The binder covers a largely hydrophobic surface on the cyclic di-GMP phosphodiesterase Gmr from Ferrovum, where a helix lies beside several β-strands. It is a 92-residue minibinder built from helices and strands. Nothing here was measured: every structure and outcome comes from computational prediction.

Target sequence: MKVPPQRTGHRLISHDGGDMTHGNPTDKNPQTNKSSSPMIHAEKVLDHVLDHLFDSVIMASTDGLITSFNRAATLTFGYTRAEALGQNVTLLMPEPHCTHHDQHIRHFLDWGGIIPSSQNRELVGKRKNGEVFPITLVLTSVEQSPGDWIFIAIVRDLTQVDAALQNLRFTAYSDPLTGLPNRLLLMDRLSQAIRSLNRESPGIALLFVDLDHFKPINDNFGHHVGDLVLRETATRLQSCVRESDTIARLGGDEFIVLLMGVENPLSALGIGEKIRETLNDPFILESVSPLTLSASIGMTFCQTHAIDAENLIRQADFAMYRAKAQGRNTVVSYTTAQDLR

Starting binder: SFEEEQREILRELGLDYDELLAAENPEEVARRIRRAFGITEEETQESLPSVRHGGLKFVLIPVETDDGREFVIVVVVSANGRIIMVLAVEID

Predicted complex (target, then binder):
Amino acid sequence: MKVPPQRTGHRLISHDGGDMTHGNPTDKNPQTNKSSSPMIHAEKVLDHVLDHLFDSVIMASTDGLITSFNRAATLTFGYTRAEALGQNVTLLMPEPHCTHHDQHIRHFLDWGGIIPSSQNRELVGKRKNGEVFPITLVLTSVEQSPGDWIFIAIVRDLTQVDAALQNLRFTAYSDPLTGLPNRLLLMDRLSQAIRSLNRESPGIALLFVDLDHFKPINDNFGHHVGDLVLRETATRLQSCVRESDTIARLGGDEFIVLLMGVENPLSALGIGEKIRETLNDPFILESVSPLTLSASIGMTFCQTHAIDAENLIRQADFAMYRAKAQGRNTVVSYTTAQDLR
Amino acid sequence: SFEEEQREILRELGLDYDELLAAENPEEVARRIRRAFGITEEETQESLPSVRHGGLKFVLIPVETDDGREFVIVVVVSANGRIIMVLAVEID
């Protein structure tokens, strides 16, 4: 509550001419002797200021030798200031292919760009322990006189940001119960696969898988048991397909399988039948007797750009509905006239 | 990014990065900062601290916000007097 004098805006903290050598004003400075060089005080003040930055600040000479290395740089790269000063800036980069001495400046310019630039660039750095890690770099270069260059690099370590971004992508694109792709990721992959189709390549197939009589499992045994069934279903589906194929859970007891590189519809039907048979095997779950289930599976095959992802899913869904109408526990291929209605 | 953050910090202080970078000399930067902070002519009698390092001149302009946050605006000047970089650094 005891607020100092009234101010209407920000306040400039200024002092007499020279350098910013005054530390805390309350500190009793023993200025009884003037043997301290202004350069020594000035460098300590600059170091103190630069050490407040979270980003690494690295300065280098024409020869690429490090002349300034702030506290953030020591933490980021793992070298002490004493270890880094006087070393070539290539110490902080992945191994260059050429190690001849006249390449030192070139590597520094390549790391940050060839011409003086303040643009952010997404590059990599190398720590003392050898770890290569993602960075952004702002590089300023100045030719003070012909052939006399000064470089200032501001480096941000993206390791934690990159990990957080990957986690956000997992949350946005994955089903939390099974870890399978969700609808959003499936749609992206399916659209990409359709755009990549041509007359000379194999087609793709889409299988819509719906567990028969899944609601009674939840009703009779509780959602925990239903969740175990869904996780086991995901595992079994994964065992039936290749790493290039995609399995997604849309929610509830509905799964979609995107098969890549399908030579003909009969091979996709074969995979659909393998899935159906595998899901017929008893579910061995903790704390309950084995459960027996089946699945109704609809399939469609695509070898053309003429249909979009949503329509292809609708075709497989219609075929799956027909599988249910035919008595469940079966695989049905889409046909155009009847399945559209 | 670092550049977007620096621009935002300067904007929060009532300053524009591009205007500061375009100034002819560090004294003009100081005048623009004083104007943004409402400093009178009486408060402008003092010279700005500077440090030479690696052939560059670092002009250090300490400022304080209304809520008591302290910053140092670092103006990096080449040997021929051009401003090549401006940084805003928050101090404890």
């Amino acid at each position: 509550m005891k607020v100092p004098p009234q101010r209407t805006g920000h306040r400039l903290i200024s002092h007499d001419g020279g350098d910013m050598t005054h530390g805390n004003p309350t500190d009793k400075n023993p200025q009884t002797n003037k043997s301290s060089s202004p350069m020594i005080h000035a460098e300590k003040v600059l170091d103190h200021v630069l050490d407040h930055l979270f980003d690494s600040v690295i300065m280098a000479s024409t020869d690429g030798l490090i002349t300034s290395f702030n506290r953030a740089a020591t933490l980021t790269f793992g070298y002490t200031r004493a270890e880094a000063l006087g070393q070539n800036v290539t110490l902080l980069m992945p191994e260059p292919h050429c190690t001849h001495h006249d390449q030192h400046i070139r590597h520094f310019l390549d790391w940050g760009g060839i011409i003086p630039s303040s643009q952010n660039r997404e590059l990599v750095g190398k720590r003392k322990n050898g770890e290569v890690f993602p960075i952004t770099l702002v590089l300023t270069s100045v030719e003070q006189s012909p052939g006399d260059w000064i470089f200032i690099a501001i480096v941000r370590d993206l390791t934690q940001v990159d990990a957080a971004l990957q986690n956000l992508r997992f949350t946005a694109y994955s089903d939390p119960l099974t870890g399978l792709p969700n609808r959003l990721l499936l749609m992206d992959r399916l659209s990409q696969a359709i755009r990549s189709l041509n007359r000379e390549s194999p087609g793709i197939a889409l299988l819509f898988v719906d567990l028969d009589h899944f609601k009674p499992i939840n009703d009779n045994f509780g959602h925990h048991v239903g969740d175990l069934v869904l996780r086991e279903t995901a595992t079994r589906l994964q065992s039936c397909v290749r790493e290039s194929d995609t399995i997604a859970r849309l929610g509830g007891d509905e799964f979609i399988v995107l098969l890549m590189g399908v030579e003909n519809p009969l091979s996709a039907l074969g995979i659909g039948e393998k899935i159906r048979e595998t899901l017929n095997d008893p579910f061995i779950l903790e704390s309950v007797s084995p459960l027996t289930l089946s699945a109704s599976i609809g399939m469609t095959f695509c070898q053309t750009h003429a249909i979009d992802a949503e329509n292809l899913i609708r075709q497989a869904d219609f075929a799956m509905y027909r599988a249910k109408a035919q008595g469940r526990n079966t695989v049905v291929s889409y046909t155009t006239a009847q399945d559209l209605r | 990014s670092f550049e977007e953050e620096q621009r935002e910090i300067l904007r929060e202080l009532g300053l524009d990065y591009d205007e500061l970078l375009a100034a002819e000399n560090p004294e003009e930067v100081a005048r623009r900062i004083r104007r943004a902070f409402g400093i009178t002519e009486e408060e402008t009698q003092e010279s700005l601290p500077s440090v030479r390092h690696g052939g560059l001149k670092f002009v250090l302009i300490p400022v304080e916000t209304d809520d008591g946050r302290e910053f140092v605006i670092v103006v990096v000047v080449s040997a021929n007097g051009r401003i090549i970089m401006v940084l805003a650094v928050e101090i404890d």

Each step makes one or more mutations in the parent, the best binder so far.

## Step 1: F58L

Does F58L represent an improvement in predicted binding?

Result: No, a large regression. Binder Phe58, on strand 2, rests against target Leu46 and Met59. With leucine, the binder cannot be placed reliably, perhaps because the smaller side chain underfills that space.

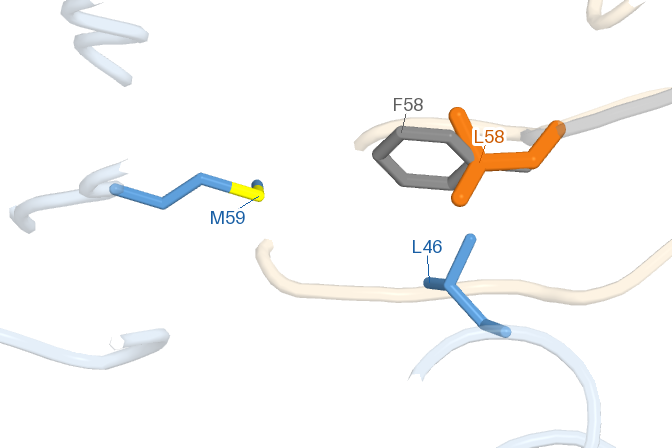
F58L overlaid on the parent's pose, with the old side chain gray, the new one orange, and target Leu46 and Met59 blue. These views use one predicted model apiece and draw its polar contacts as dashes; the discussion ignores those that don't recur across predictions.

## Step 2: F2L

Would the F2L variant be expected to bind more weakly than the parent, or more strongly?

Result: Much more weakly, the prediction suggests. Binder Phe2, on helix 1, lies against target Asp55 and Ile154. Leucine yields no trustworthy complex, so hydrophobicity alone seems insufficient here.

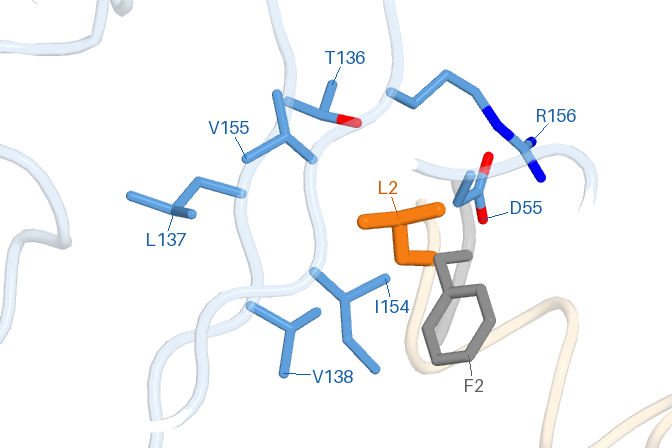
F2L beside target Asp55, Val138, Ile154 and Arg156.

## Step 3: D66N

Does D66N help or hurt predicted binding?

Result: Neither. In this binder loop, asparagine keeps aspartate's contact with target Gly9 and backbone hydrogen bond to His10, adding a bond to the Thr8 backbone. Other gains may be offset by binder Gly55 losing its bond to target Gln144. The parent stays.

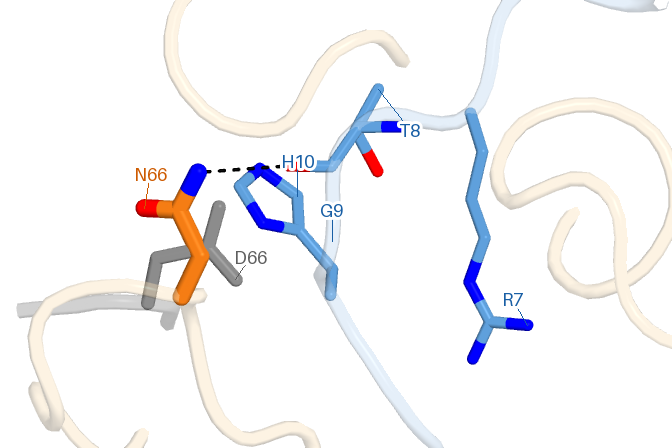
D66N with target Arg7, Thr8, Gly9 and His10.

## Step 4: F58L+L60M

Would swapping the parent for F58L+L60M improve our design?

Result: No, a large predicted setback. Binder Leu60, also on strand 2, only grazes target Val45, and the double mutant has no dependable placement. F58L was already very damaging alone, so we learn only that methionine does not rescue it.

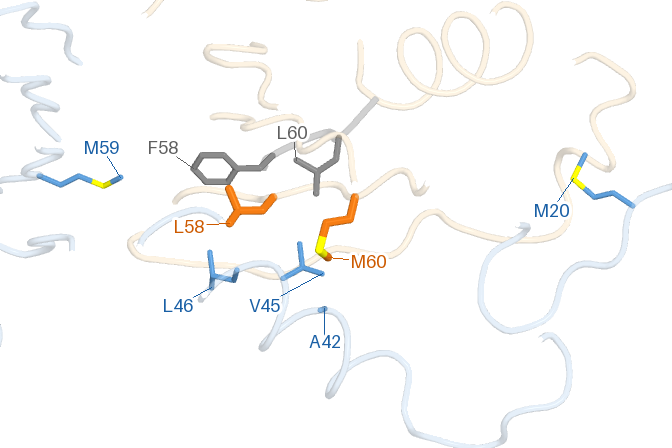
F58L+L60M near target Val45, Leu46 and Met59.

## Step 5: V51I

Is V51I predicted to be better, worse, or the same as the parent?

Result: Worse. Binder Val51, on strand 1, meets Ala42 and Leu46 of the target helix. Isoleucine's extra carbon may crowd this spot, though the modelled complex is too uncertain to show it.

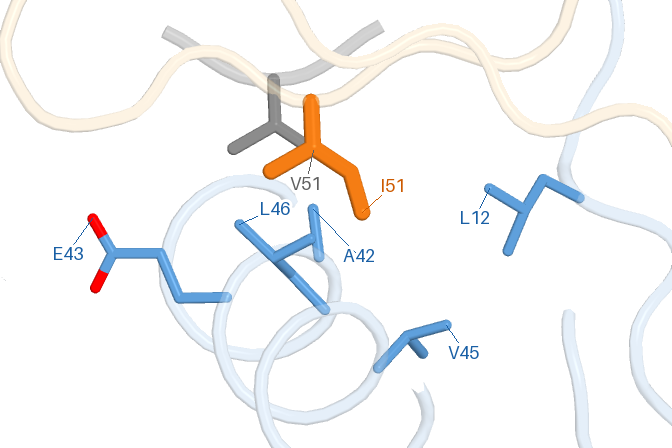
V51I beside target Ala42, Glu43, Val45 and Leu46.

## Step 6: L56Y

What would you expect L56Y to do to binding strength, if anything?

Result: It is predicted to weaken it greatly. Binder Leu56, on strand 2, nestles against target Ile150 and Ile152. Tyrosine gives no reliable arrangement; its ring and hydroxyl may be too bulky or polar for this patch.

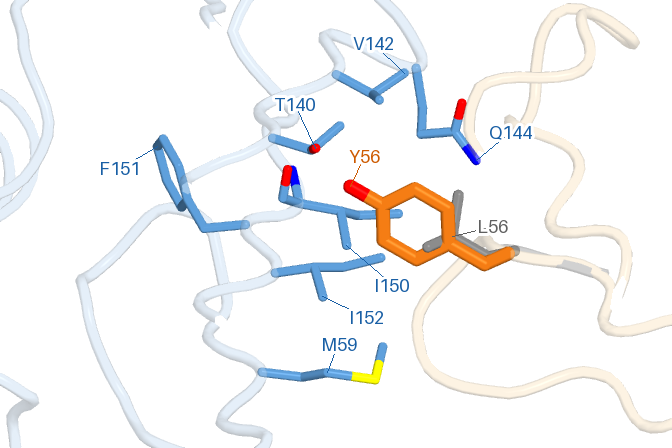
L56Y overlaid on the parent's pose, near target Met59, Ile150 and Ile152.

## Step 7: S78K

Does S78K improve predicted binding?

Result: No; it is neither better nor worse. Binder Ser78, in a loop, skims target Val142 and Gln144. The longer lysine leans on Val142 and hydrogen-bonds to the target's Glu143 backbone, while binder Asp66 loses its bond to target His10. The starting design remains the parent.

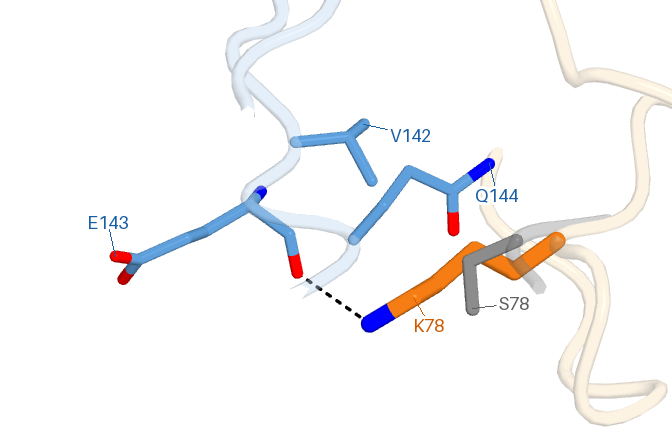
S78K with target Val142, Glu143 and Gln144.

## Step 8: G54A+R82E

Would G54A+R82E bind more weakly than the parent, or more strongly?

Result: Much more strongly, by prediction, and it becomes the parent. Both mutations sit in binder loops. Gly54 brushes target Ile150, and alanine also brushes Thr67; position 82 has no lasting target contact before or after. The binder repositions, and its Glu46 loses a hydrogen bond to target Ser14.

These contacts do not explain the gain. Alanine might stiffen its loop, or the charge reversal might help, but neither mutation is tested alone.

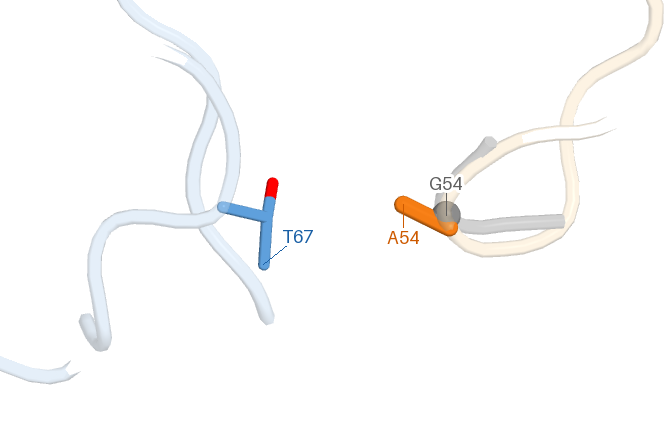
G54A beside target Thr67.

## Step 9: S78D

Does S78D help or hurt in the model?

Result: Neither. Aspartate turns binder Ser78's light touch on target Val142 into closer packing, and the binder shifts. Since lysine also made little difference, this position seems indifferent to charge. Serine stays.

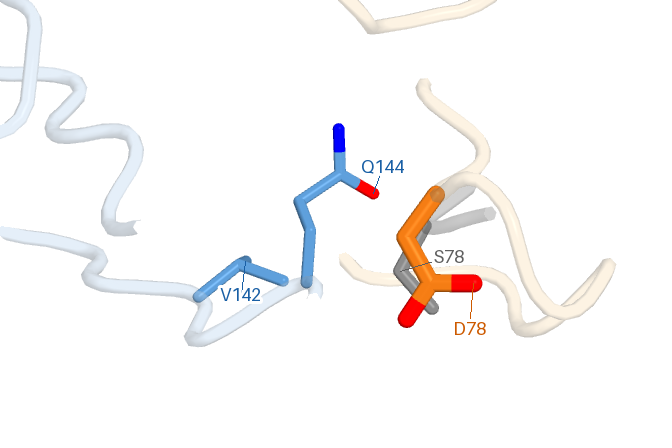
S78D with target Val142 and Gln144.

## Step 10: F37Y+G38R

Would replacing the parent with F37Y+G38R improve our design?

Result: No, it is predicted to be a lateral change, and is not kept. Binder Phe37, on helix 3, touches target His10, whereas tyrosine finds no consistent partner. Neither does glycine or arginine at loop position 38. Binder Pro62 also leaves target Ile13, suggesting that these contacts contribute little.

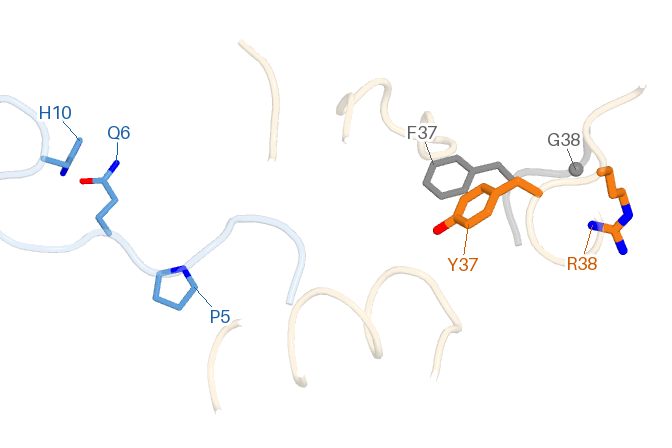
F37Y+G38R near target Pro5, Gln6 and His10.

## Step 11: F2V

Is F2V better, worse, or the same as the parent for predicted binding?

Result: Far worse. Valine retains binder Phe2's target partners, Asp55 and Ile154, and adds Val138 and Arg156. However, the binder moves and its Glu3 leaves Val138. A small branched side chain probably cannot replace a broad ring, even when it touches more neighbours.

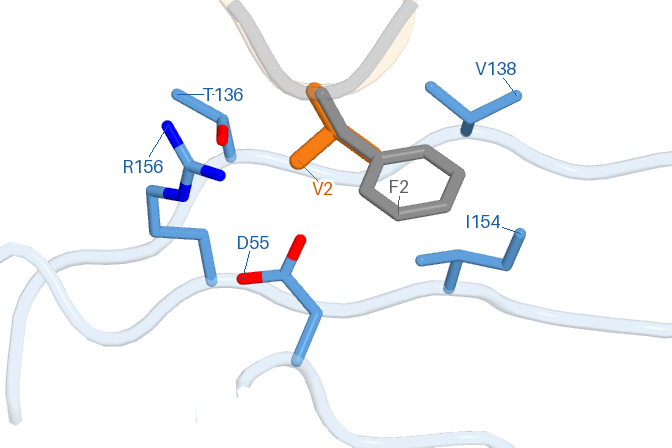
F2V with the parent overlaid on the new pose, near target Asp55, Val138, Ile154 and Arg156.

## Step 12: E3S+L60V

What effect, if any, would you expect E3S+L60V to have on binding?

Result: A large predicted weakening. On binder helix 1, serine scarcely reaches target Val138, against which Glu3 rested. Binder Val60 sits closer to target Val45 than leucine did, and the shifted binder gains contacts through His53 and Ala54. Losing glutamate's reach could matter, but either mutation may be responsible.

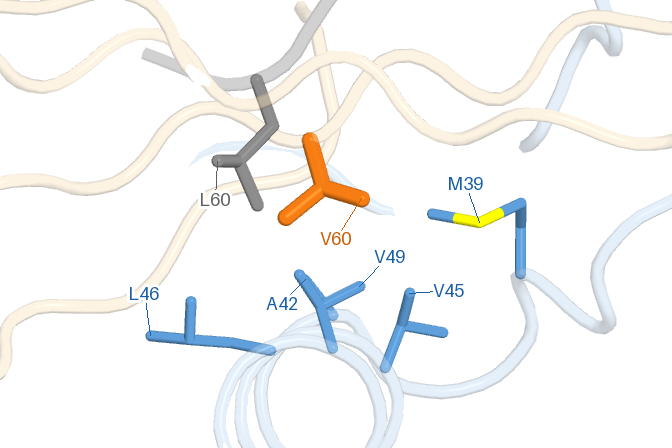
L60V among target Ala42, Val45, Leu46 and Val49.

## Step 13: F2R

Does F2R represent an improvement in modelled binding?

Result: No, a severe regression. Arginine could in principle pair with target Asp55, yet no credible complex emerges. A flexible, charged chain appears a poor substitute for binder Phe2's ring against target Ile154.

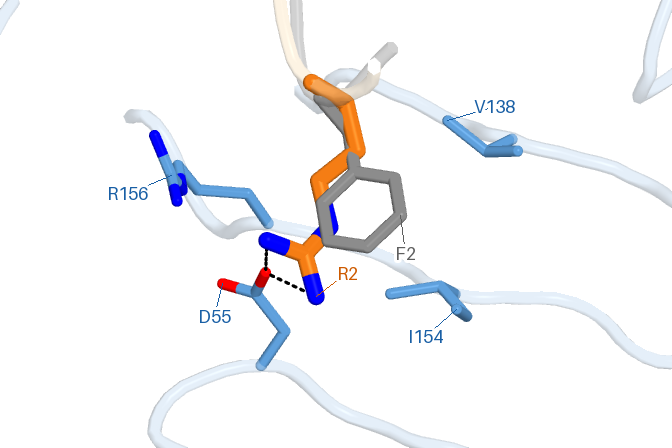
F2R with target Asp55, Val138, Ile154 and Arg156.

## Step 14: A79D

Would A79D make predicted binding weaker or stronger?

Result: Stronger, most likely, and it joins G54A+R82E in the parent. This binder loop residue keeps its backbone hydrogen bond to target Gln144 and now also presses against that residue. As the binder resettles, its His53 meets target Ser68, its Ala54 meets target Met59, and its Glu5 moves away from the target's similarly charged Asp55. Closer packing and less repulsion may both contribute.

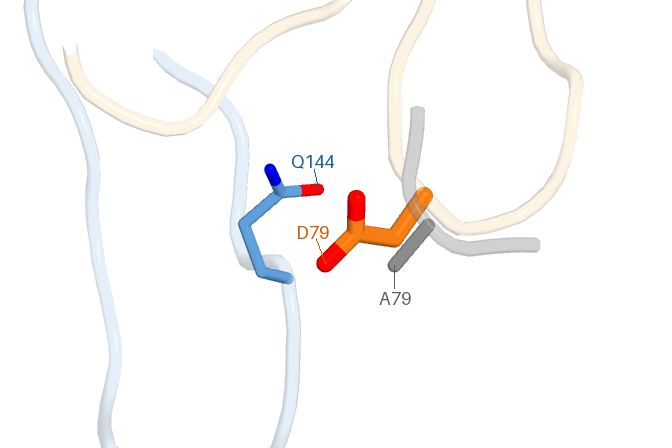
A79D beside target Gln144.

## Step 15: H53M

Is H53M expected to help or hurt?

Result: It hurts predicted binding. Binder His53, on strand 1, touches target Leu46 and Ser68 and hydrogen-bonds to the latter. Methionine contacts Leu46 and Met59 but loses that bond, while binder Leu56 parts from target Met59. Histidine's mix of packing and polarity seems better suited here.

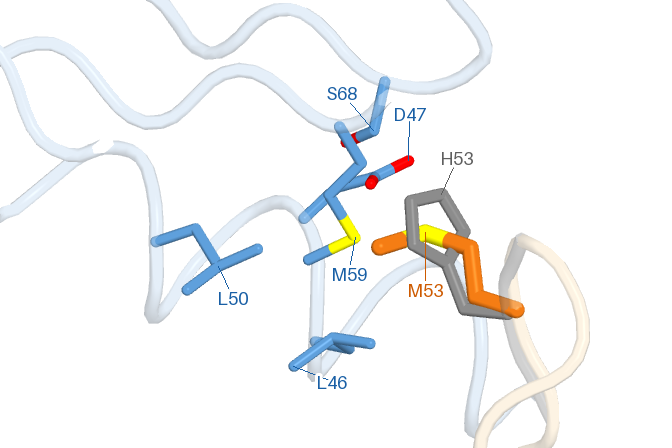
H53M with the parent overlaid on the new pose, near target Leu46, Met59 and Ser68.

## Step 16: A54F

Would exchanging the parent for A54F improve our design?

Result: No, a major predicted setback. Binder Ala54 sits against target Met59 and Thr67; phenylalanine trades Met59 for Ser61. The binder shifts, separating its His53 from target Ser68 and its Leu56 from target Met59. The ring probably needs more room than this loop position offers.

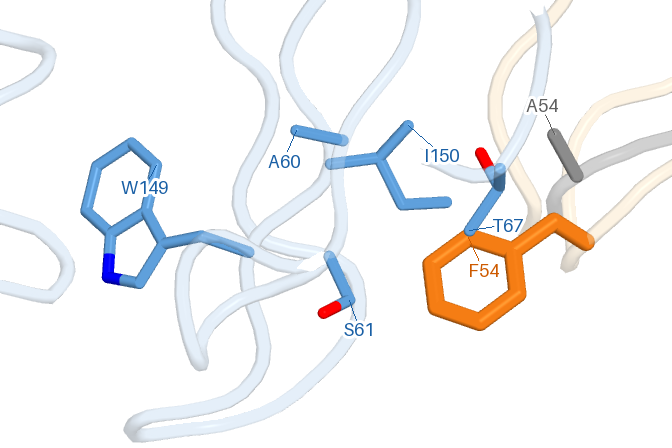
A54F with the parent overlaid on the new pose, near target Ser61, Thr67 and Ile150.

## Step 17: F2Y+D92S

Is F2Y+D92S better, worse, or the same as the parent?

Result: Worse, as modelled. Tyrosine preserves binder Phe2's contacts and adds target Val138. At the binder's C-terminus, serine loses Asp92's hydrogen bond to target His52, although the backbone of binder Ile91 gains one. The cost could come from tyrosine's hydroxyl, the missing carboxylate, or both.

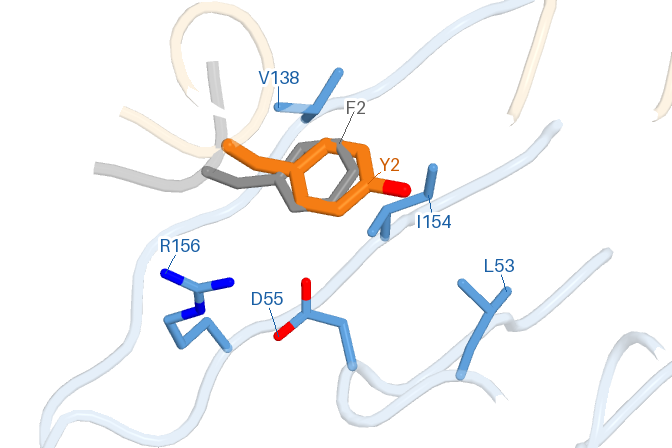
F2Y beside target Asp55, Val138, Ile154 and Arg156.

## What this target wants

The best design is G54A+R82E+A79D, predicted to bind far better than the start, with a confidently modelled interface.

Final binder: SFEEEQREILRELGLDYDELLAAENPEEVARRIRRAFGITEEETQESLPSVRHAGLKFVLIPVETDDGREFVIVVVVSDNGEIIMVLAVEID

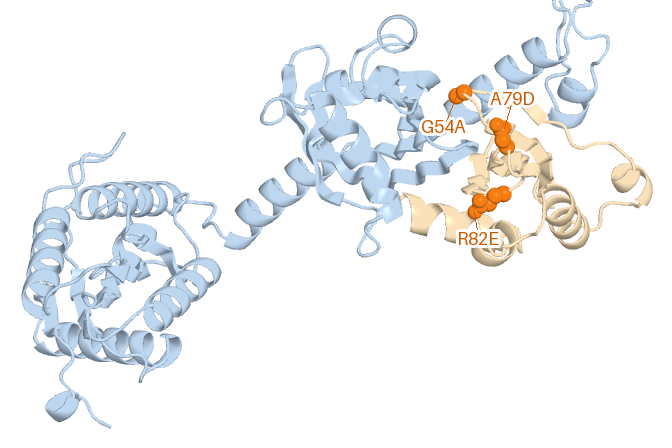
The final complex, with the target pale blue, the binder pale orange, and the side chains from G54A+R82E+A79D as orange spheres.

The predictions favor a closely fitted hydrophobic centre: binder Phe58 against target Leu46 and Met59, Leu56 against target Met59, Ile150 and Ile152, and Val51 against the target helix. They also favor phenylalanine at binder position 2, against target Asp55 and Ile154. Binder Val72, Ile84, Met85, Val89 and Ile91 extend the nonpolar surface but were never varied.

Around that centre, the predictions favor binder His53 bonding to target Ser68, Asp79 against target Gln144, and a small residue at 54, where alanine's benefit cannot be separated from that of R82E. Binder position 78 tolerates either charge.

They argue against removing the ring at binder position 2 or 58, enlarging Val51, placing bulky aromatics at 54 or 56, and giving up His53's polarity. On this surface, how well a side chain fits appears to matter more than how many residues it touches.